Biochemist: A tyrosine among leucines and arginines marks this site on the target, a GRAM domain-containing protein from Clupeocephala.

The target sequence is: MCKYITLLPCDWLRNSKQPPVPTYKQRLEDFKKLFKELPETERLLVDYPCALQRDILLQGRIYLSVNWVCFYSNVFRGTKITLTLKNITNMTREKTARFIPNAIQICTSTDKFFFTSFSAREKSYREFSRMWENTLLGKVRPCFTHLLLPATAHCPNRYSTRVYVQH

The starting 74-residue, three-helix minibinder is: MTPQEFKERGIKNLLKTLDLMGVDPNSPAGREIMREGRKTYDRILSDPGITDEEINKLMEELLEEVFRILEEAQ

The two are predicted to dock like this:
Amino acid sequence: MCKYITLLPCDWLRNSKQPPVPTYKQRLEDFKKLFKELPETERLLVDYPCALQRDILLQGRIYLSVNWVCFYSNVFRGTKITLTLKNITNMTREKTARFIPNAIQICTSTDKFFFTSFSAREKSYREFSRMWENTLLGKVRPCFTHLLLPATAHCPNRYSTRVYVQH
Amino acid sequence: MTPQEFKERGIKNLLKTLDLMGVDPNSPAGREIMREGRKTYDRILSDPGITDEEINKLMEELLEEVFRILEEAQ
Repeated sequence: MCKYITLLPCDWLRNSKQPPVPTYKQRLEDFKKLFKELPETERLLVDYPCALQRDILLQGRIYLSVNWVCFYSNVFRGTKITLTLKNITNMTREKTARFIPNAIQICTSTDKFFFTSFSAREKSYREFSRMWENTLLGKVRPCFTHLLLPATAHCPNRYSTRVYVQH
Repeated sequence: MTPQEFKERGIKNLLKTLDLMGVDPNSPAGREIMREGRKTYDRILSDPGITDEEINKLMEELLEEVFRILEEAQ
């Protein structure tokens, strides 16, 4: 009897508990499979489910990597977007987003993209906009360094004054 | 900003980065990343003449180390 209970599908038992979160390595490999055109050295930071607003809502996932914002949806024949952070000209939380909650608009010189249905839009917007703003400031790398430095170190010229204060 | 405030905020930012990337800070990989981060912040604080360019280089190196640790885990 106990032997047959252990033969129940392992997925069933795991699904009655919390399923394991995919590891970073697994998420990076999935990202690389979807966006093979990107450099092999490109590293994923985070990905979120969301929808792309076009003629219909295209349910998919948005990806933030070191240098790119990418989106994939498998609806119909599939939709894939790859944008470098350097080519983004505007990123805003739309005030009219009260009609479309959890919405972020991303623009390039040629295109506008309207992403909706984020579960935590403010968190996603802060991370994406911080990465984009650091790229605009002309730093050598678009900047996960801002995720690692204290927030005041990301303001212009604050680095030059911080070392003189010792207790 | 005091050196203690700098380090405290840096550690908080590193923890936010791990949370963003879905990494448990108490996992072996998370603990290693936190150790490397503390070393890097201490290195910055130990050099009163450090330049913005040197800080950015140390941050890029820390970020590469974070990715390396995560890519080698599991």

How firm is the evidence?

Structural biologist: The structures and binding effects are believable, but all are computed, not measured. Substitutions are always in the binder, and the residues they touch belong to the target.

Biochemist: Take glycine 22 to alanine, asparagine 56 to aspartate and glutamate 60 to phenylalanine.

Structural biologist: Gly22, in a loop, has no steady contact. On helix 3, Asn56 grazes Thr145 and Glu60 rests against Arg141. The design is expected to be a weaker binder. Its placement is uncertain, so contacts offer no explanation.

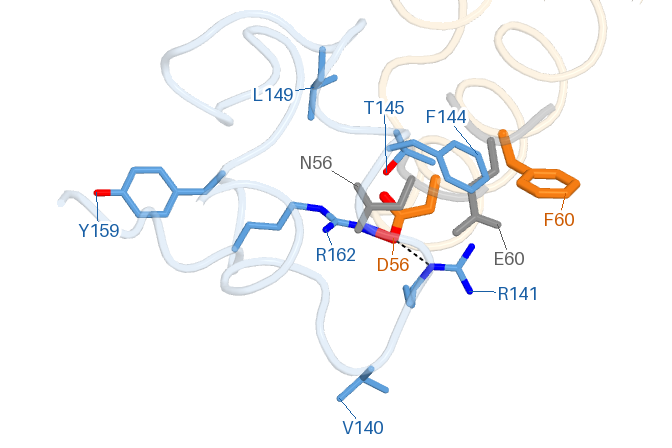
Asparagine 56 to aspartate and glutamate 60 to phenylalanine near target Arg141 and Thr145, with old side chains gray, new ones orange and target residues blue. Dashes in these pictures mark polar contacts in a single prediction; the text follows the consensus of the predictions, so the two can differ.

Biochemist: And glycine 10 to serine, asparagine 56 to tyrosine and glutamate 64 to tyrosine?

Structural biologist: Gly10, on helix 1, brushes Leu148 and Pro150, Asn56 grazes Thr145, and Glu64 forms a salt bridge with Arg43. Together these are expected to help, giving a new working design. The binder shifts, Ser10 and Tyr64 make only glancing contacts, and Tyr56 lies against Thr145 and hydrogen-bonds to His154. Its longer reach may outweigh the lost bridge, though its effect isn't isolated.

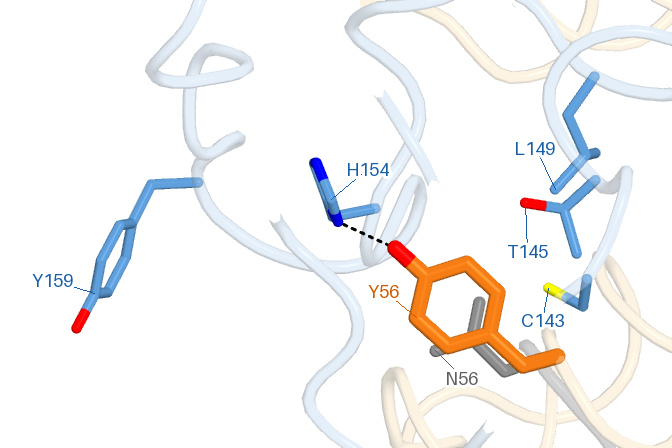
Asparagine 56 to tyrosine near target Thr145 and His154.

Biochemist: What about aspartate 47 to asparagine?

Structural biologist: This loop residue has a backbone hydrogen bond with Asn157. A stronger binder is expected, and the substitution is kept. Yet Asn47 has no steady contact, and the binder's Asp52 and Tyr56 lose touch with His154, so contacts don't explain the gain.

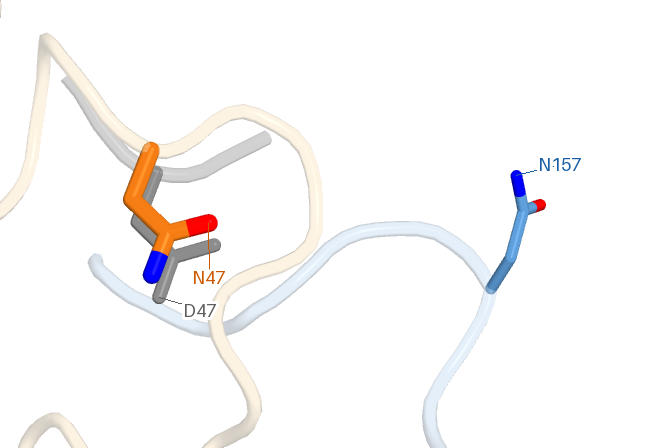
Aspartate 47 to asparagine beside target Asn157.

Biochemist: Leucine 20 to alanine, leucine 63 to glutamine and phenylalanine 67 to glutamate?

Structural biologist: Leu20, on helix 1, meets Glu127. On helix 3, Leu63 touches Phe144, and Phe67 nestles among Tyr24, Arg43, Leu45 and Val66. The combination is expected to hurt badly. No reliable arrangement emerges, probably because small or polar replacements cannot cover these largely greasy surfaces.

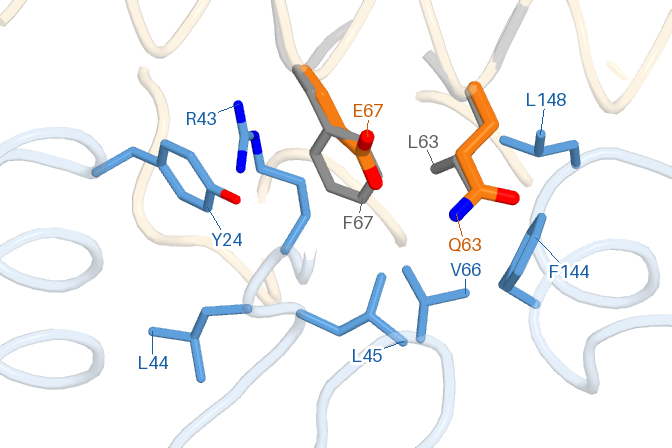
Leucine 63 to glutamine and phenylalanine 67 to glutamate, overlaid on the earlier pose near target Tyr24, Leu45 and Phe144.

Biochemist: How does tyrosine 41 to leucine fare?

Structural biologist: From helix 2, Tyr41 hydrogen-bonds to the backbone of Leu148. This design is expected to be a weaker binder. Leu41 makes no lasting contact, and despite new packing elsewhere, the missing hydroxyl is the likely cost.

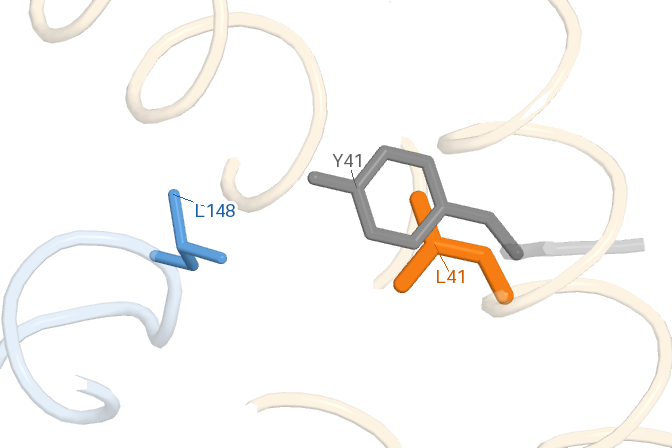
Tyrosine 41 to leucine beside target Leu148.

Biochemist: And glutamate 71 to aspartate?

Structural biologist: Late in helix 3, Glu71 lies against Tyr24, Leu28 and Arg43, forming a salt bridge with the arginine. Shortening it is expected to hurt greatly. The complex is uncertain, but since the charge is unchanged, reach probably matters.

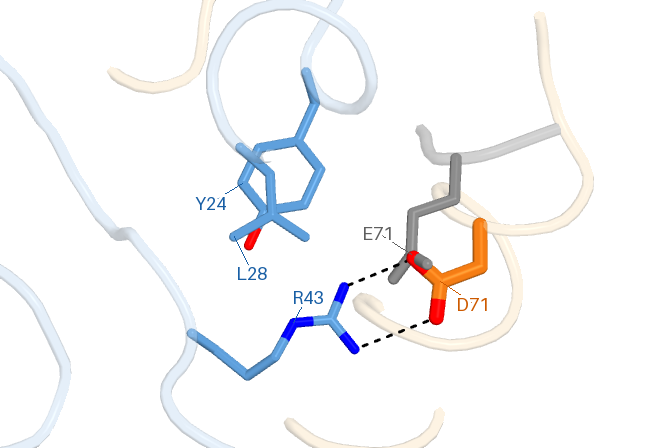
Glutamate 71 to aspartate near target Tyr24, Leu28 and Arg43.

Biochemist: What of its neighbor, leucine 70 to tyrosine?

Structural biologist: Leu70 leans on Tyr24. A much weaker binder is expected. The model finds no dependable placement; perhaps a long, rigid ring fits poorly here.

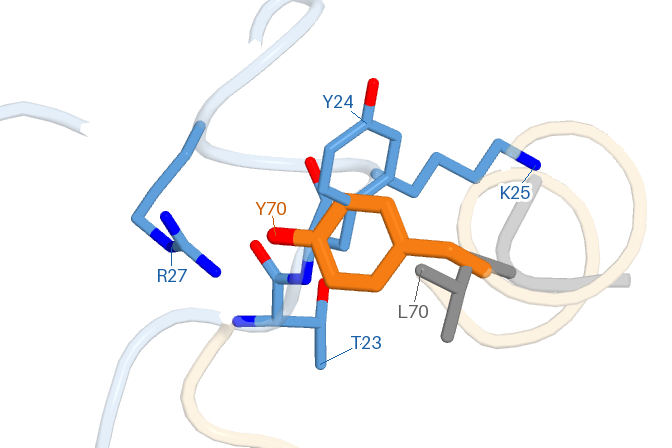
Leucine 70 to tyrosine, overlaid on the earlier pose beside target Tyr24.

Biochemist: Consider phenylalanine 6 to tryptophan, methionine 59 to alanine and leucine 62 to alanine.

Structural biologist: Phe6, on helix 1, covers Leu149 and Pro150. On helix 3, Met59 touches Leu148 and Leu149, and Leu62 touches Leu148. The result is expected to be a stronger binder and becomes the working design. Trp6 extends to Pro156, Ala59 retains Leu149, and Ala62 only skims Leu148. The binder shifts, losing some contacts, while its Asn13 gains a hydrogen bond to the backbone of target His146. Prolines stack well on aromatic rings, and the alanines may make room for the shift.

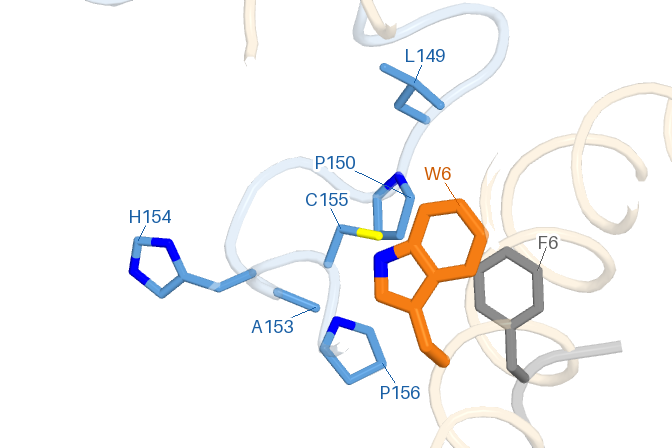
Phenylalanine 6 to tryptophan near target Leu149, Pro150 and Pro156.

Biochemist: Next, methionine 21 to isoleucine, leucine 45 to isoleucine and glycine 49 to glutamate?

Structural biologist: Met21 touches Tyr24 and target Leu45. The binder's own Leu45, on helix 2, meets Pro156 and has a backbone hydrogen bond with Asn157, while Gly49, in a loop, has no steady partner. These are expected to hurt severely. Ile21 loses Tyr24, Ile45 loses the hydrogen bond, and Glu49 finds no partner either. Isoleucine's branching near the backbone may spoil the fit, but blame can't be apportioned.

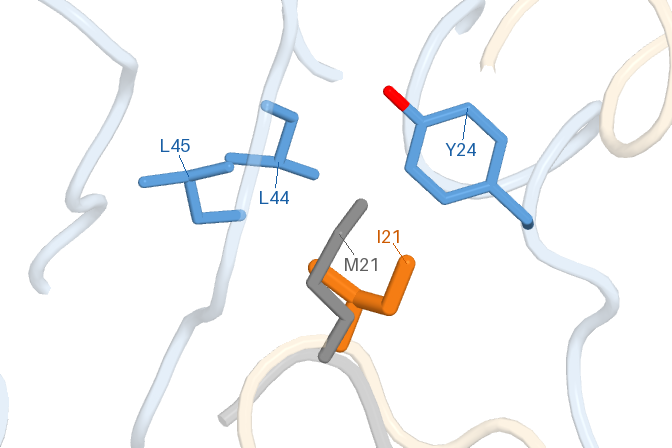
Methionine 21 to isoleucine near target Tyr24 and Leu45.

Biochemist: Proline 3 to isoleucine, aspartate 19 to glutamate and glutamate 71 to aspartate?

Structural biologist: On helix 1, Pro3 rests on Pro156 and Asp19 sits near the like-charged Glu127. Glu71 contacts Tyr24, Leu28 and Arg43. The design is expected to be a weaker binder. Ile3 merely brushes Pro156 and Asn157, and Glu19 grazes Lys123. Asp71 keeps the salt bridge but loses Tyr24 and Leu28, suggesting that glutamate's length serves packing.

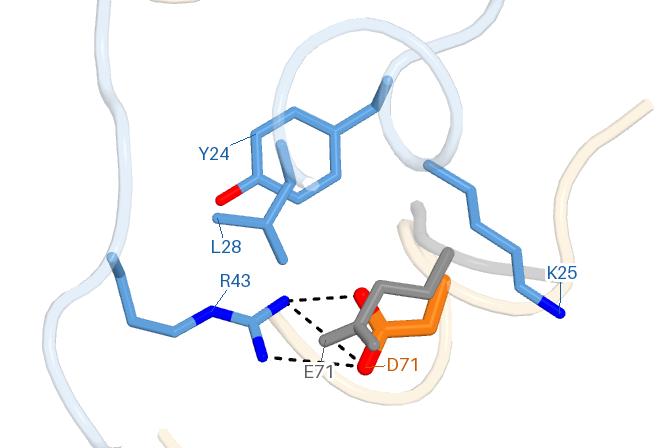
Glutamate 71 to aspartate near target Tyr24, Leu28 and Arg43.

Biochemist: What if tryptophan 6 goes back to phenylalanine?

Structural biologist: Trp6 spans Leu149, Pro150 and Pro156. Reverting is expected to hurt a great deal, and the binder has no convincing placement. Phenylalanine served earlier, so the larger ring may be especially important once positions 59 and 62 are alanines.

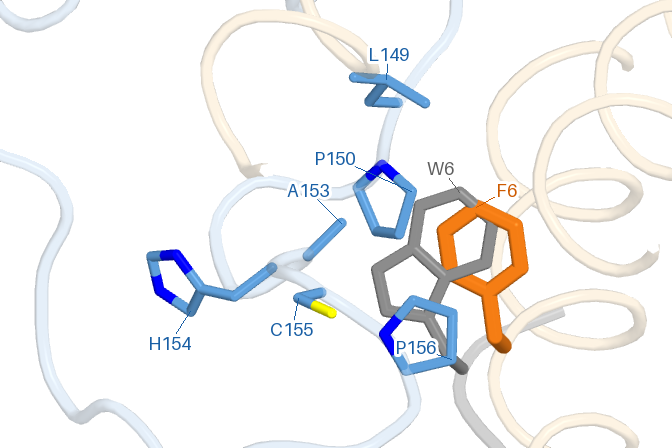
Tryptophan 6 to phenylalanine near target Leu149, Pro150 and Pro156.

Biochemist: And tryptophan 6 to tyrosine, glycine 49 to asparagine and leucine 70 to tyrosine?

Structural biologist: Trp6 covers that same patch, Gly49 lacks a steady contact, and Leu70 touches Tyr24. A far weaker binder is expected. The geometry is unresolved; either tyrosine could be responsible, and Asn49 can't be excluded.

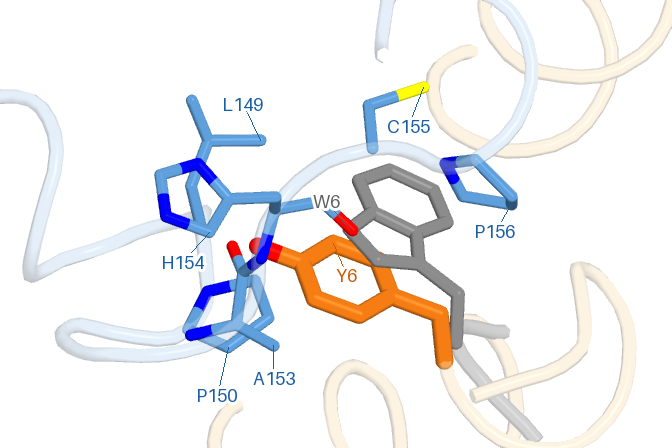
Tryptophan 6 to tyrosine, overlaid on the earlier pose near target Pro150 and Pro156.

Biochemist: Tryptophan 6 to isoleucine, aspartate 19 to asparagine and leucine 70 to phenylalanine?

Structural biologist: Trp6 lies on Leu149 and the prolines, Asp19 near Glu127, and Leu70 on Tyr24. The set is expected to hurt sharply, with no trustworthy complex. Any relief of charge repulsion may be swamped by the lost ring at 6 or the added one at 70.

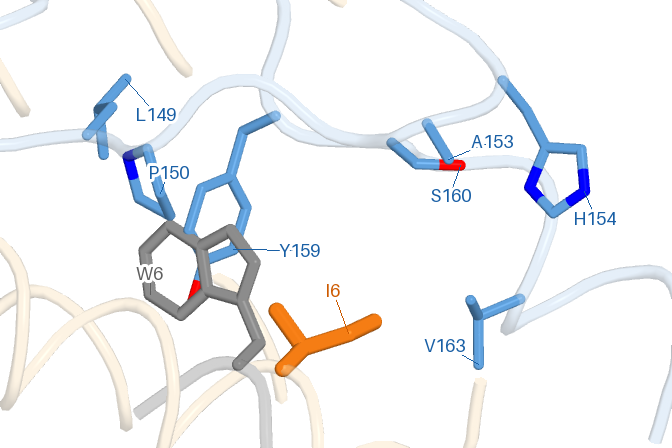
Tryptophan 6 to isoleucine near target Leu149 and Pro150.

Biochemist: How about glutamate 60 to aspartate?

Structural biologist: Glu60 now rests against Phe144. This substitution is expected to hurt. Asp60 scarcely reaches the ring, and the binder's Trp6 loses Pro150, so the shorter side chain may unsettle packing further away.

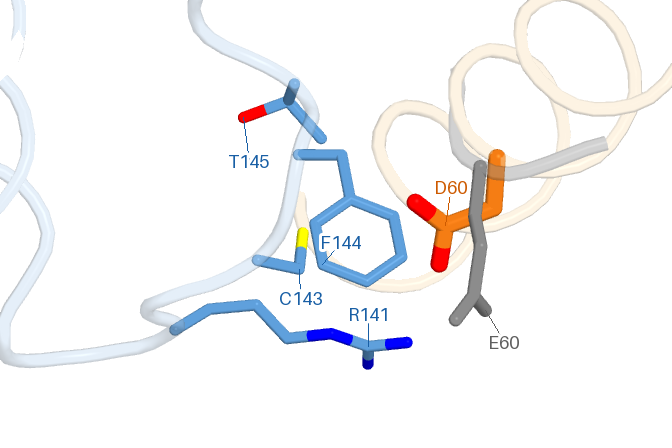
Glutamate 60 to aspartate beside target Phe144.

Biochemist: Proline 3 to lysine, leucine 20 to alanine and glutamate 60 to tyrosine?

Structural biologist: Pro3 touches Pro156, Leu20 meets target Leu45, Val46 and Glu127, and Glu60 contacts Phe144. The design is expected to be a much weaker binder. Its position is undetermined. Lost hydrophobic contact at 20 is plausible, though that substitution never appears alone.

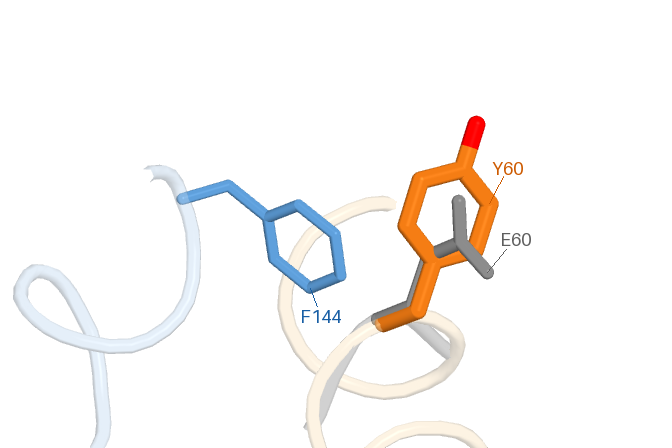
Glutamate 60 to tyrosine, overlaid on the earlier pose beside target Phe144.

Biochemist: And glutamate 60 to methionine, leucine 63 to isoleucine and glutamine 74 to tyrosine?

Structural biologist: Glu60 touches Phe144, Leu63 sits among Phe144, Leu147 and Leu148, and the terminal Gln74 brushes Thr23. A weaker binder is expected. Met60 adds Pro142, Ile63 trades Leu147 for Thr145, and Tyr74 has no steady contact. The binder's Trp6 again loses Pro150, which may outweigh the contacts gained.

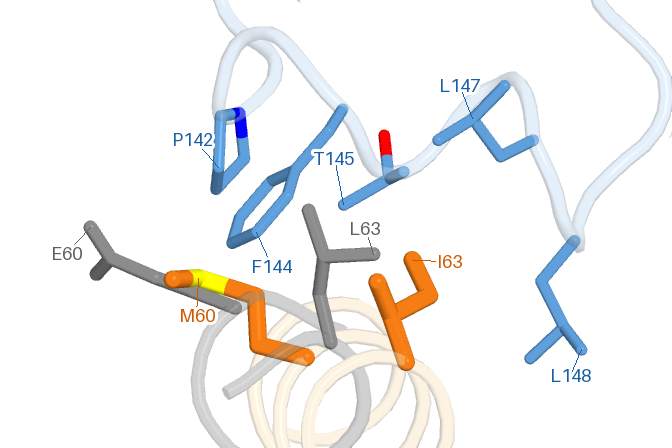
Leucine 63 to isoleucine and glutamate 60 to methionine near target Pro142, Phe144 and Leu148.

Biochemist: Which design comes out best?

Structural biologist: The working design carrying Trp6, Ser10, Asn47, Tyr56, Ala59, Ala62 and Tyr64. It is expected to be a far stronger binder than the start, and its interface is confidently modelled.

Its sequence is: MTPQEWKERSIKNLLKTLDLMGVDPNSPAGREIMREGRKTYDRILSNPGITDEEIYKLAEEALYEVFRILEEAQ

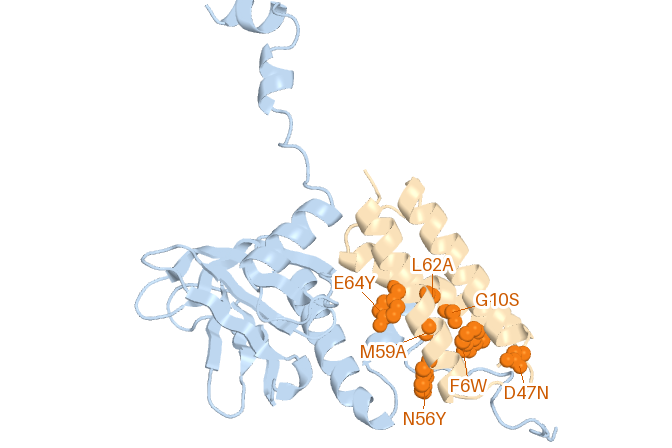
The final complex, with the target pale blue, the binder pale orange and side chains that differ from the start as orange spheres.

Biochemist: So what does this target want?

Structural biologist: The predictions favor covering two patches. At the target's stretch from Phe144 to Pro156, they favor the binder's broad Trp6 over the prolines and Tyr41 bonding to the backbone, each supported by a single substitution. Tyr56, hydrophobic Leu63 and small residues at 59 and 62 complete that face, with less direct support. Around target Tyr24, Arg43 and Leu45, they favor the binder's hydrophobic Leu20, Met21, Phe67 and Leu70, plus Glu71 for both charge and packing. They also prefer neutral asparagine at 47. They argue against smaller residues at 6, aromatics at 70, shortening the glutamates at 60 or 71, and stripping several hydrophobic contacts at once.